The target is a YlxR domain-containing protein from Arcanobacterium: MNMAGFRDRIMVRTCIGCRDKACRNELLRVVACNDGTVYPDPQASMQGRGAWIHPCSKCVAQAVKTSQFARAFKRPIANTGAVVAYVSDFVRSAQLCANNPMKAGREPMGTR

The starting binder is a nanobody: EVQLVESGGGLVQAGGSLRLSCVASGIITDSNEMAWYRQPPGNERDWVATIHGRLILYADSVKGRFTVSRDNAKNTLYLQMNSLEPEDTATYYCWDRNRKIWGQGTLVTVSS

Backbone model:
Amino acid sequence: MNMAGFRDRIMVRTCIGCRDKACRNELLRVVACNDGTVYPDPQASMQGRGAWIHPCSKCVAQAVKTSQFARAFKRPIANTGAVVAYVSDFVRSAQLCANNPMKAGREPMGTR
Amino acid sequence: EVQLVESGGGLVQAGGSLRLSCVASGIITDSNEMAWYRQPPGNERDWVATIHGRLILYADSVKGRFTVSRDNAKNTLYLQMNSLEPEDTATYYCWDRNRKIWGQGTLVTVSS
Repeated sequence: MNMAGFRDRIMVRTCIGCRDKACRNELLRVVACNDGTVYPDPQASMQGRGAWIHPCSKCVAQAVKTSQFARAFKRPIANTGAVVAYVSDFVRSAQLCANNPMKAGREPMGTR
Repeated sequence: EVQLVESGGGLVQAGGSLRLSCVASGIITDSNEMAWYRQPPGNERDWVATIHGRLILYADSVKGRFTVSRDNAKNTLYLQMNSLEPEDTATYYCWDRNRKIWGQGTLVTVSS
């Protein structure tokens, strides 16, 4: 057996919203700046301590409601707006027909 | 003038596998949010999967069976489709959200 089991363990992270474990490619990395602003890091390339969250409205809302960003970064958090906005746009794009869908390609290839 | 061209569609028996390619005529990078959609005959276009950076999300109907990957050196997005069922029969489209462009599609027919 190759190192597949080992690689799976290093690729697993805990969502700060729901506390469930998931593969890190299913989670959005977020990073806090010194001014207390949290940014989305979908490329996982920003310097500093990261936290991980499901890119879904439920997990982001839970993390905001229960102050999980401040807990994860061990510092006061003043602004999570960029993460909320990113997840909102990502969920809309990914699901299209969820709560308020914008149809992908708007039936045939044209759009109105 | 970036175009997306899908290929790899065809006729396959249920339980089989196909790998679709989406080749971009311009540079795509990890900052490009790319997606796969499919349109079954006579139906609306459905979201299949999205990749942005290292973040990947799948529709529930394909999770565990389909895998998205990207090769930025080849400007290519892939969709590996395993355990195909007749309900997966559709024209598959590649979508670049940043550029708001669709490919022309590749037909996948899954026979029982």

The site combines a target helix carrying Tyr86, Phe90 and Ser93 with the stretch around Asn25 and a loop at Pro42. The binder meets it mainly through its second complementarity-determining loop, CDR2. Residues are numbered sequentially along each chain, with no antibody scheme. All structures and effects here are computed, not measured, with each outcome resting on a score for the modelled interface. Every variant is built on the best design so far, the baseline, and compared with it.

Binder Arg54, in CDR2, lies against the like-charged target Arg24 and shares a backbone hydrogen bond with Pro42. What follows from changing Arg54 to Tyr?

Prediction: The score is essentially unchanged, and the baseline stays. Tyrosine removes the charge, reaches target Trp52 and hydrogen-bonds to the backbone of Leu27 and Arg29, yet these extra contacts bring no clear benefit.

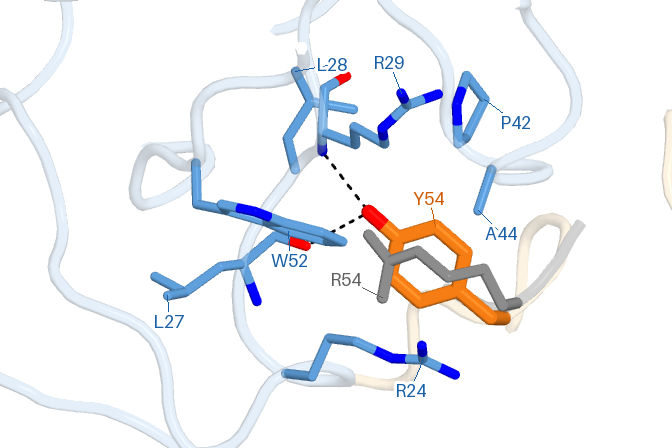
Arg54 to Tyr near target Arg24, Leu27, Arg29 and Trp52, with the old side chain gray, the new one orange and target residues blue. Dashes in these pictures mark polar contacts in a single prediction; the discussion ignores those that don't recur across predictions.

Binder Leu57 rests against target Phe90. How does Leu57 to Ala fare?

Prediction: This variant is superior by the score and becomes the baseline. Alanine still touches Phe90, the binder shifts, and its Leu55 gains contact with target Leu28. The smaller side chain may let CDR2 settle more comfortably.

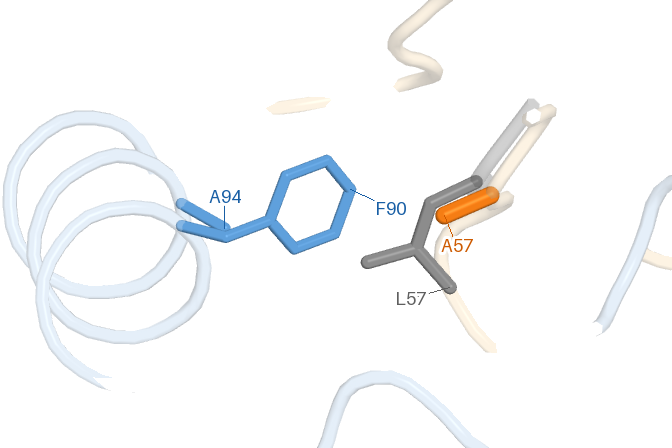
Leu57 to Ala beside target Phe90 and Ala94.

Binder Asp30 grazes target Gln43, His52 touches target Pro42 and hydrogen-bonds to Tyr86, and Arg54 now lies along target Gln43 and Ala44. What about Asp30 to Gly, His52 to Leu and Arg54 to Gln together?

Prediction: Predicted affinity falls sharply, and the binder cannot be placed reliably. Leucine cannot supply the histidine's hydrogen bond, though any of the three replacements could be responsible.

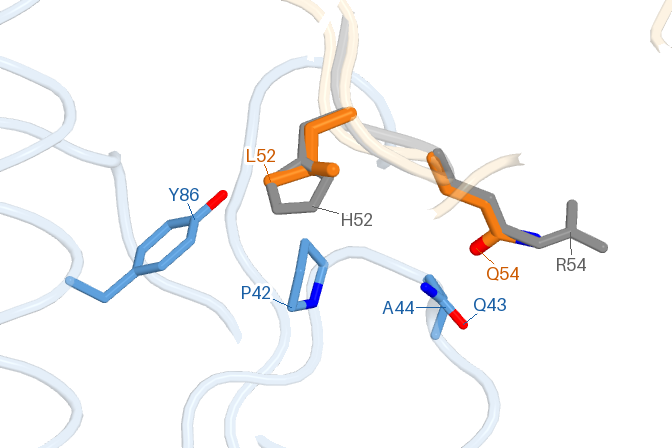
Arg54 to Gln and His52 to Leu, overlaid on the baseline pose near target Pro42 and Tyr86.

Binder Leu55 nestles among target Glu26, Leu27, Leu28, Pro55 and Phe90, next to Arg54 and its backbone bond. What if Arg54 to Pro accompanies Leu55 to Phe?

Prediction: A large predicted loss follows, with no dependable arrangement. Proline restricts the backbone and phenylalanine may crowd the pocket, but their effects are not separated.

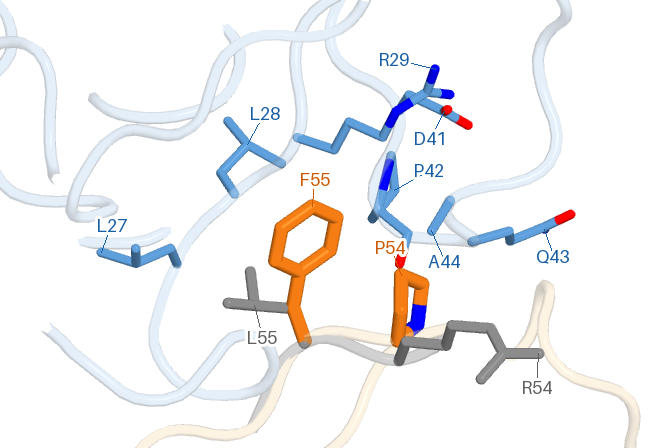
Leu55 to Phe and Arg54 to Pro, overlaid on the baseline pose near target Leu27, Leu28 and Pro42.

In CDR3, binder Arg97 forms a salt bridge with target Asp89 and a hydrogen bond with Ser93. What does Arg97 to Ser do?

Prediction: The variant is far inferior by the score, and its placement is uncertain. Serine is short and neutral, so losing the charge pair is a likely cause.

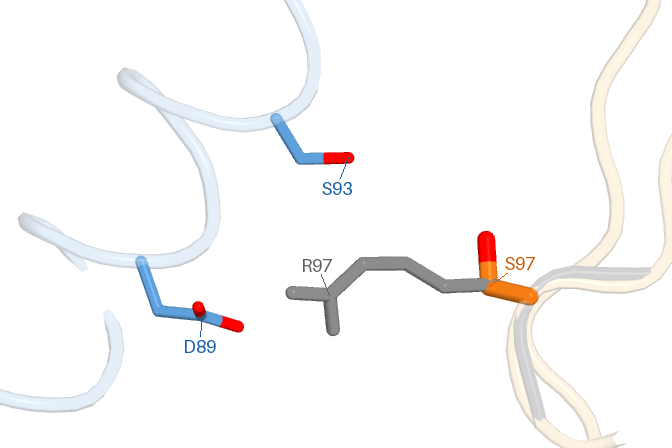
Arg97 to Ser, overlaid on the baseline pose near target Asp89 and Ser93.

Back in the pocket lined by target Leu27, Leu28 and Phe90, what comes of changing binder Leu55 to Ile?

Prediction: Predicted affinity falls steeply, leaving no trustworthy pose. The two side chains match in size and are both hydrophobic, which points to shape: isoleucine branches closer to the backbone.

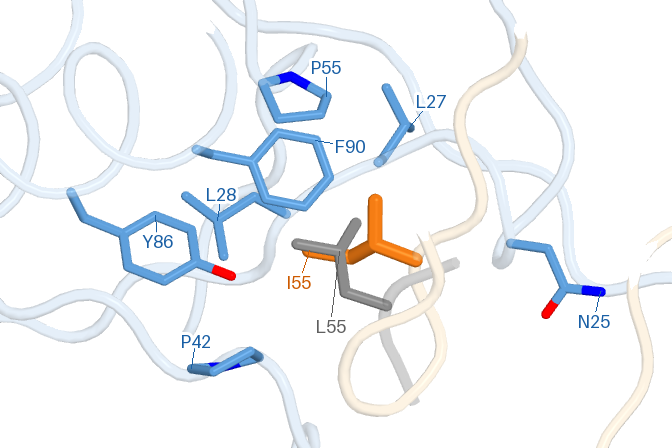
Leu55 to Ile among target Leu27, Leu28 and Phe90.

Binder Glu33 skims target Phe90 and Ser93, Thr50 leans on that same Phe90, and Ile56 pairs its backbone with target Asn25. How do Glu33 to Ser, Thr50 to Trp and Ile56 to Thr fare together?

Prediction: They bring a large predicted loss and an unresolved complex. Tryptophan may be too bulky beside the helix, although it is not tested alone.

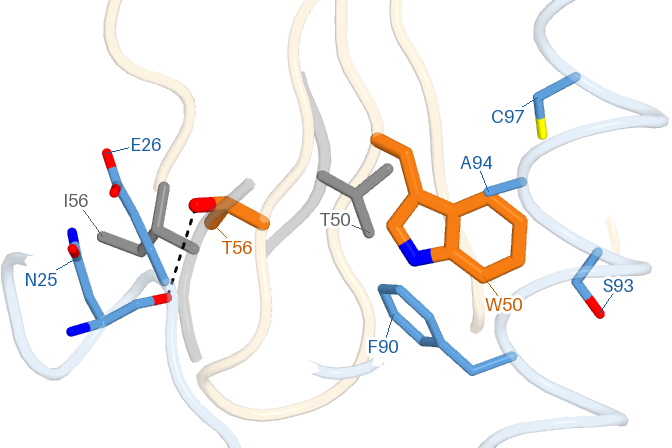
Thr50 to Trp and Ile56 to Thr near target Asn25 and Phe90.

Binder Thr50 and Leu55 both contact target Phe90. What happens with Thr50 to Asn and Leu55 to Tyr?

Prediction: By the score the pair is far inferior, and no reliable pose emerges. Both residues bring polar groups toward a hydrophobic surface, which may suit it poorly.

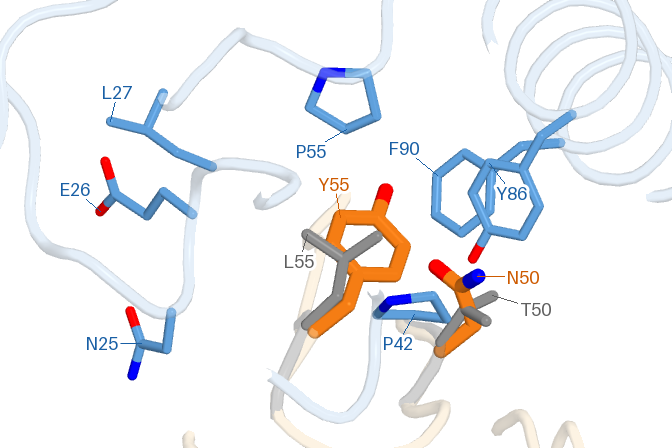
Leu55 to Tyr and Thr50 to Asn, overlaid on the baseline pose near target Leu27 and Phe90.

Binder Glu33, His52 and Arg97 face the target helix at Phe90, Tyr86 and Asp89, respectively. What of Glu33 to Tyr, His52 to Ile and Arg97 to Gln?

Prediction: Predicted affinity falls a long way, and the binding geometry is in doubt. Removing both the histidine's hydrogen bond and the arginine's salt bridge is a plausible explanation.

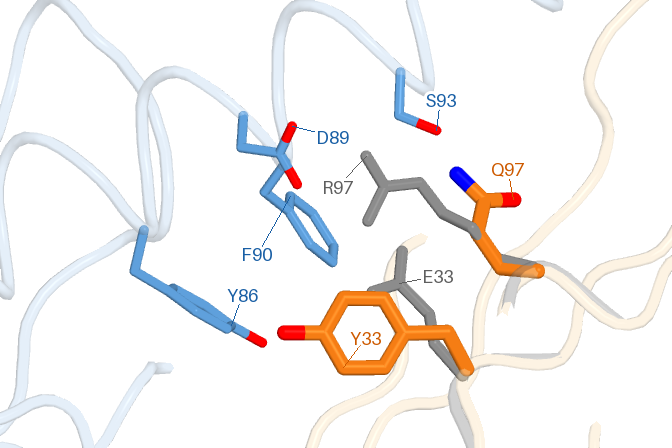
Arg97 to Gln and Glu33 to Tyr, overlaid on the baseline pose near target Asp89 and Phe90.

At the binder's contacts with target Phe90, how does Thr50 to His combine with Leu55 to Tyr?

Prediction: The predicted loss is large, with no settled placement. Two added rings may overfill the space around Phe90.

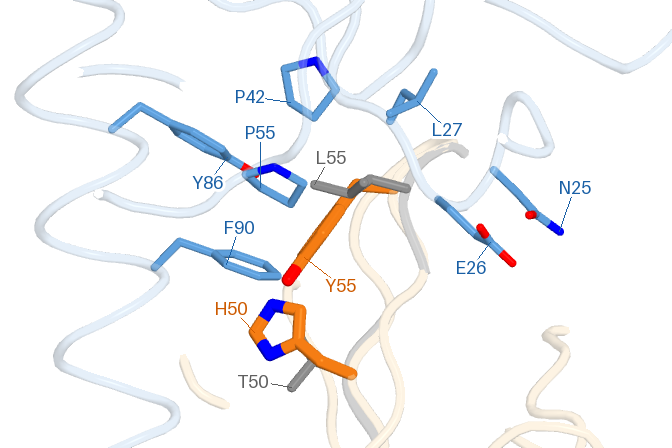
Leu55 to Tyr and Thr50 to His, overlaid on the baseline pose near target Leu27 and Phe90.

Binder Leu55 reaches from target Leu27 across to Phe90. What does Leu55 to Pro bring?

Prediction: This variant is far inferior by the score and cannot be positioned with confidence. Proline probably fills less of the pocket while constraining the loop.

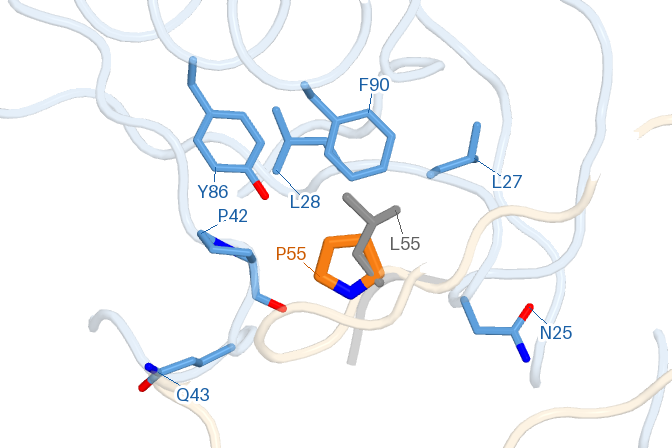
Leu55 to Pro, overlaid on the baseline pose near target Leu27, Leu28 and Phe90.

What if binder Asp30 to Thr, at the light contact with target Gln43, joins Leu55 to Ile in the pocket?

Prediction: Predicted affinity falls heavily, and the pose is unreliable. Isoleucine alone does as much, so threonine need not be the cause.

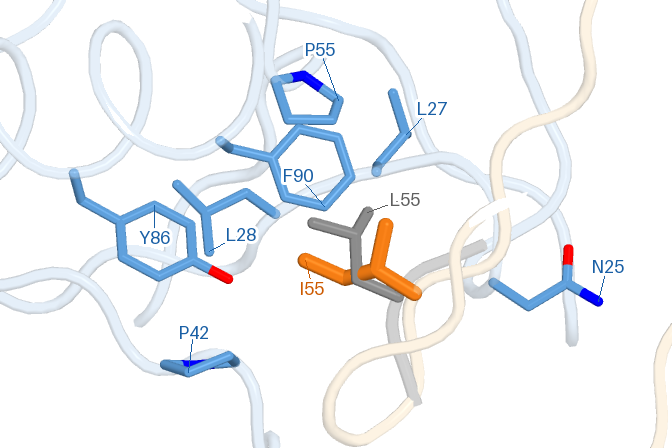
Leu55 to Ile near target Leu27, Pro55 and Phe90.

And what does binder Leu55 to Tyr do by itself, between target Leu28 and Phe90?

Prediction: It gives a large predicted loss without a credible pose. The longer, polar-tipped ring probably fits poorly, which could account for both earlier pairs containing it.

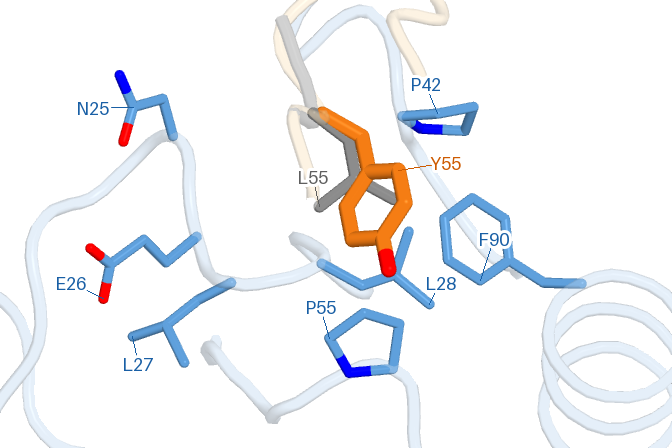
Leu55 to Tyr, overlaid on the baseline pose near target Leu27, Leu28 and Phe90.

Binder Glu33 brushes the target helix, Thr50 meets its Phe90, and Arg54 lies along the target's Pro42 loop. How do Glu33 to Met, Thr50 to Leu and Arg54 to Tyr fare?

Prediction: Predicted affinity rises, and all three enter the baseline. Methionine contacts target Tyr86, leucine covers Phe90 and Ser93, and tyrosine again reaches Trp52 and the backbone of Leu27 and Arg29. Binder Arg97 loses its hydrogen bond to Ser93. Better hydrophobic coverage of the helix may help, since tyrosine alone makes little difference in the starting design, but no replacement can take sole credit.

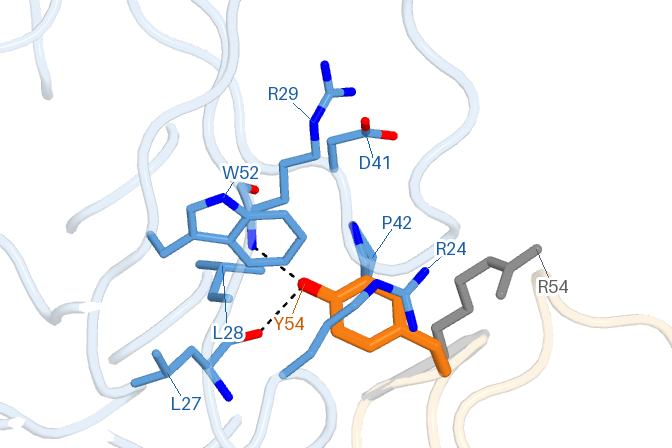
Arg54 to Tyr among target Arg24, Leu27, Arg29 and Trp52.

Binder Leu55 keeps the same pocket contacts in this baseline. What does Leu55 to Ile do now?

Prediction: It is inferior by the score, though less severely than before. The binder shifts, and isoleucine touches target Leu28, Pro42 and Phe90 but loses Glu26, Leu27 and Pro55. Leucine's shape again appears to fit better.

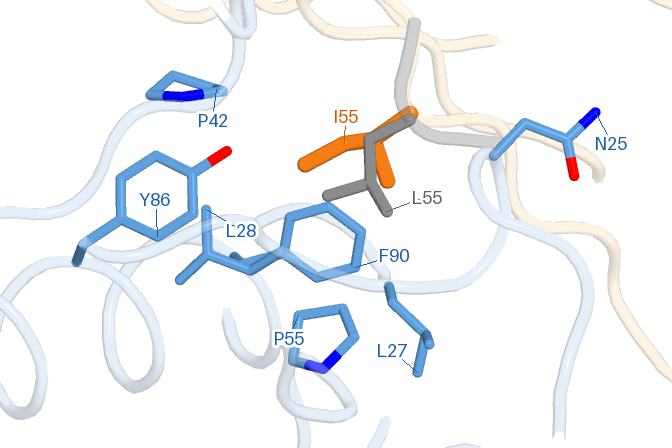
Leu55 to Ile beside target Leu28, Pro42 and Phe90.

In CDR1, binder Ser31 only just reaches target Gln43. What follows from Ser31 to Ile?

Prediction: The result is a predicted loss. Isoleucine stays marginal, while the backbone of binder Asp30 gains a hydrogen bond to Gln43. Binder Glu44 pairs with target Lys103, and binder Arg97 nears the like-charged target Arg92. These mixed changes do not clearly explain the outcome.

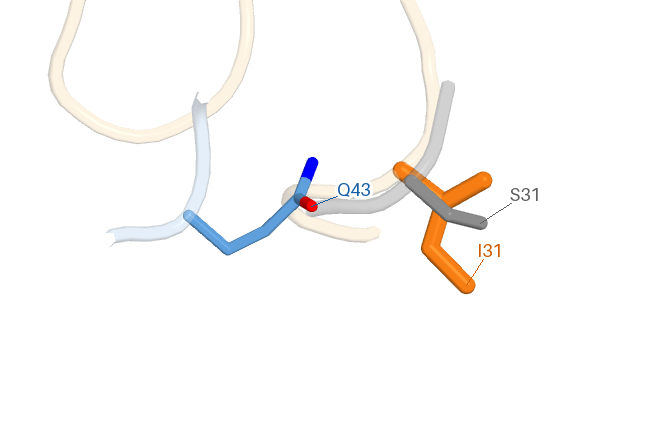
Ser31 to Ile beside target Gln43.

Binder Gly53 makes faint contact with target Pro42 and Gln43. How does Gly53 to Trp fare?

Prediction: Predicted affinity falls. Tryptophan lies against both residues, but binder Tyr54 loses its backbone hydrogen bond with Pro42. The added bulk seems to disturb the loop's fit.

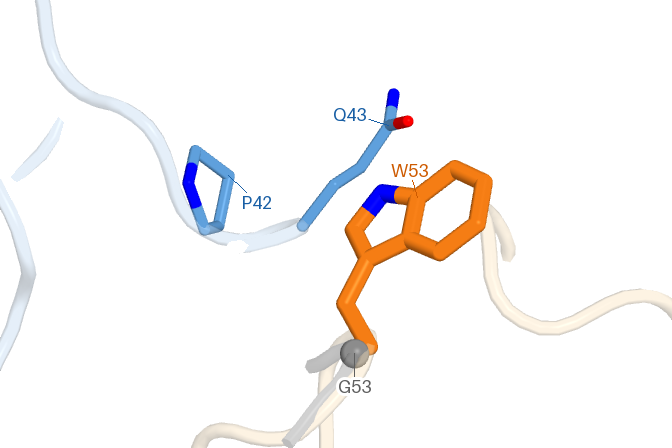
Gly53 to Trp beside target Pro42 and Gln43.

Binder Ser31 sits at the edge of target Gln43, and binder Ile56 shares a backbone bond with target Asn25. What about Ser31 to Arg with Ile56 to Leu?

Prediction: There is a predicted gain, and both are kept. Leucine retains the backbone bond and also rests against Asn25, while arginine hardly meets Gln43. The bond from binder Asp30 to Gln43 appears, as it does in the inferior Ser31 to Ile variant. Closer packing may help, but neither replacement is isolated.

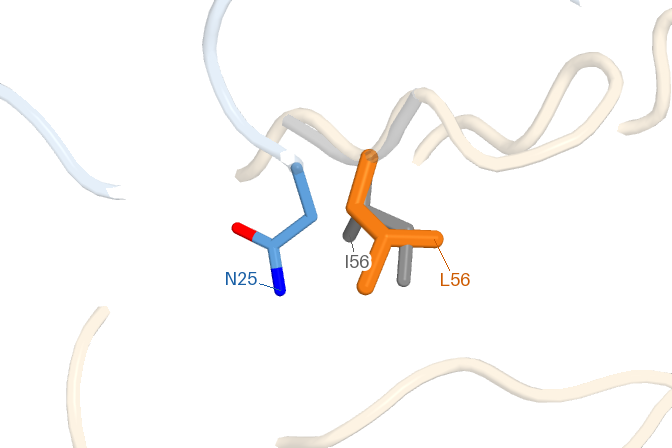
Ile56 to Leu beside target Asn25.

This last baseline is the best overall, far superior to the start by the score and with a confidently modelled interface. It carries Ser31 to Arg, Glu33 to Met, Thr50 to Leu, Arg54 to Tyr, Ile56 to Leu and Leu57 to Ala: EVQLVESGGGLVQAGGSLRLSCVASGIITDRNMMAWYRQPPGNERDWVALIHGYLLAYADSVKGRFTVSRDNAKNTLYLQMNSLEPEDTATYYCWDRNRKIWGQGTLVTVSS

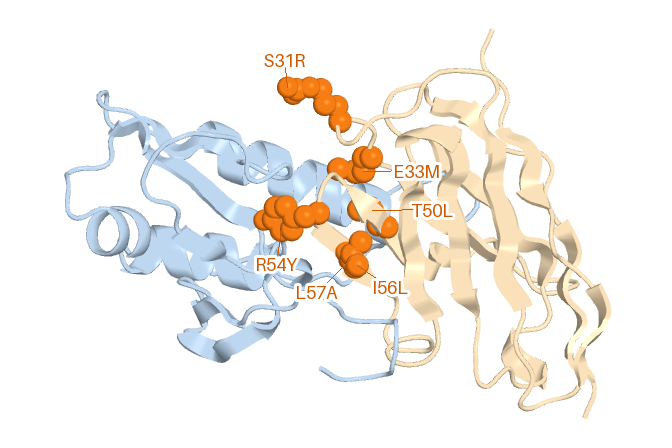
The final complex, with the target pale blue, the binder pale orange and side chains that differ from the start as orange spheres.

What, then, does this target want? The predictions favor a CDR2 anchored by Leu55 between target Leu27, Leu28 and Phe90, together with binder Arg97 opposite target Asp89. They favor a small side chain at binder position 57 and, as a group, hydrophobic Met33 and Leu50 against the helix with Tyr54 reaching the target backbone. Binder Arg31 and Leu56 are favored as a pair. Binder His52 and its bond to target Tyr86 look worth keeping, though it is only ever replaced alongside other residues.

The predictions disfavor Ile, Pro or Tyr at binder position 55, Ser at 97, Ile at 31 and bulky Trp at 53. They suggest preserving CDR2's backbone bonds to target Pro42 and Asn25, and treating extra contacts as no guarantee of higher predicted affinity.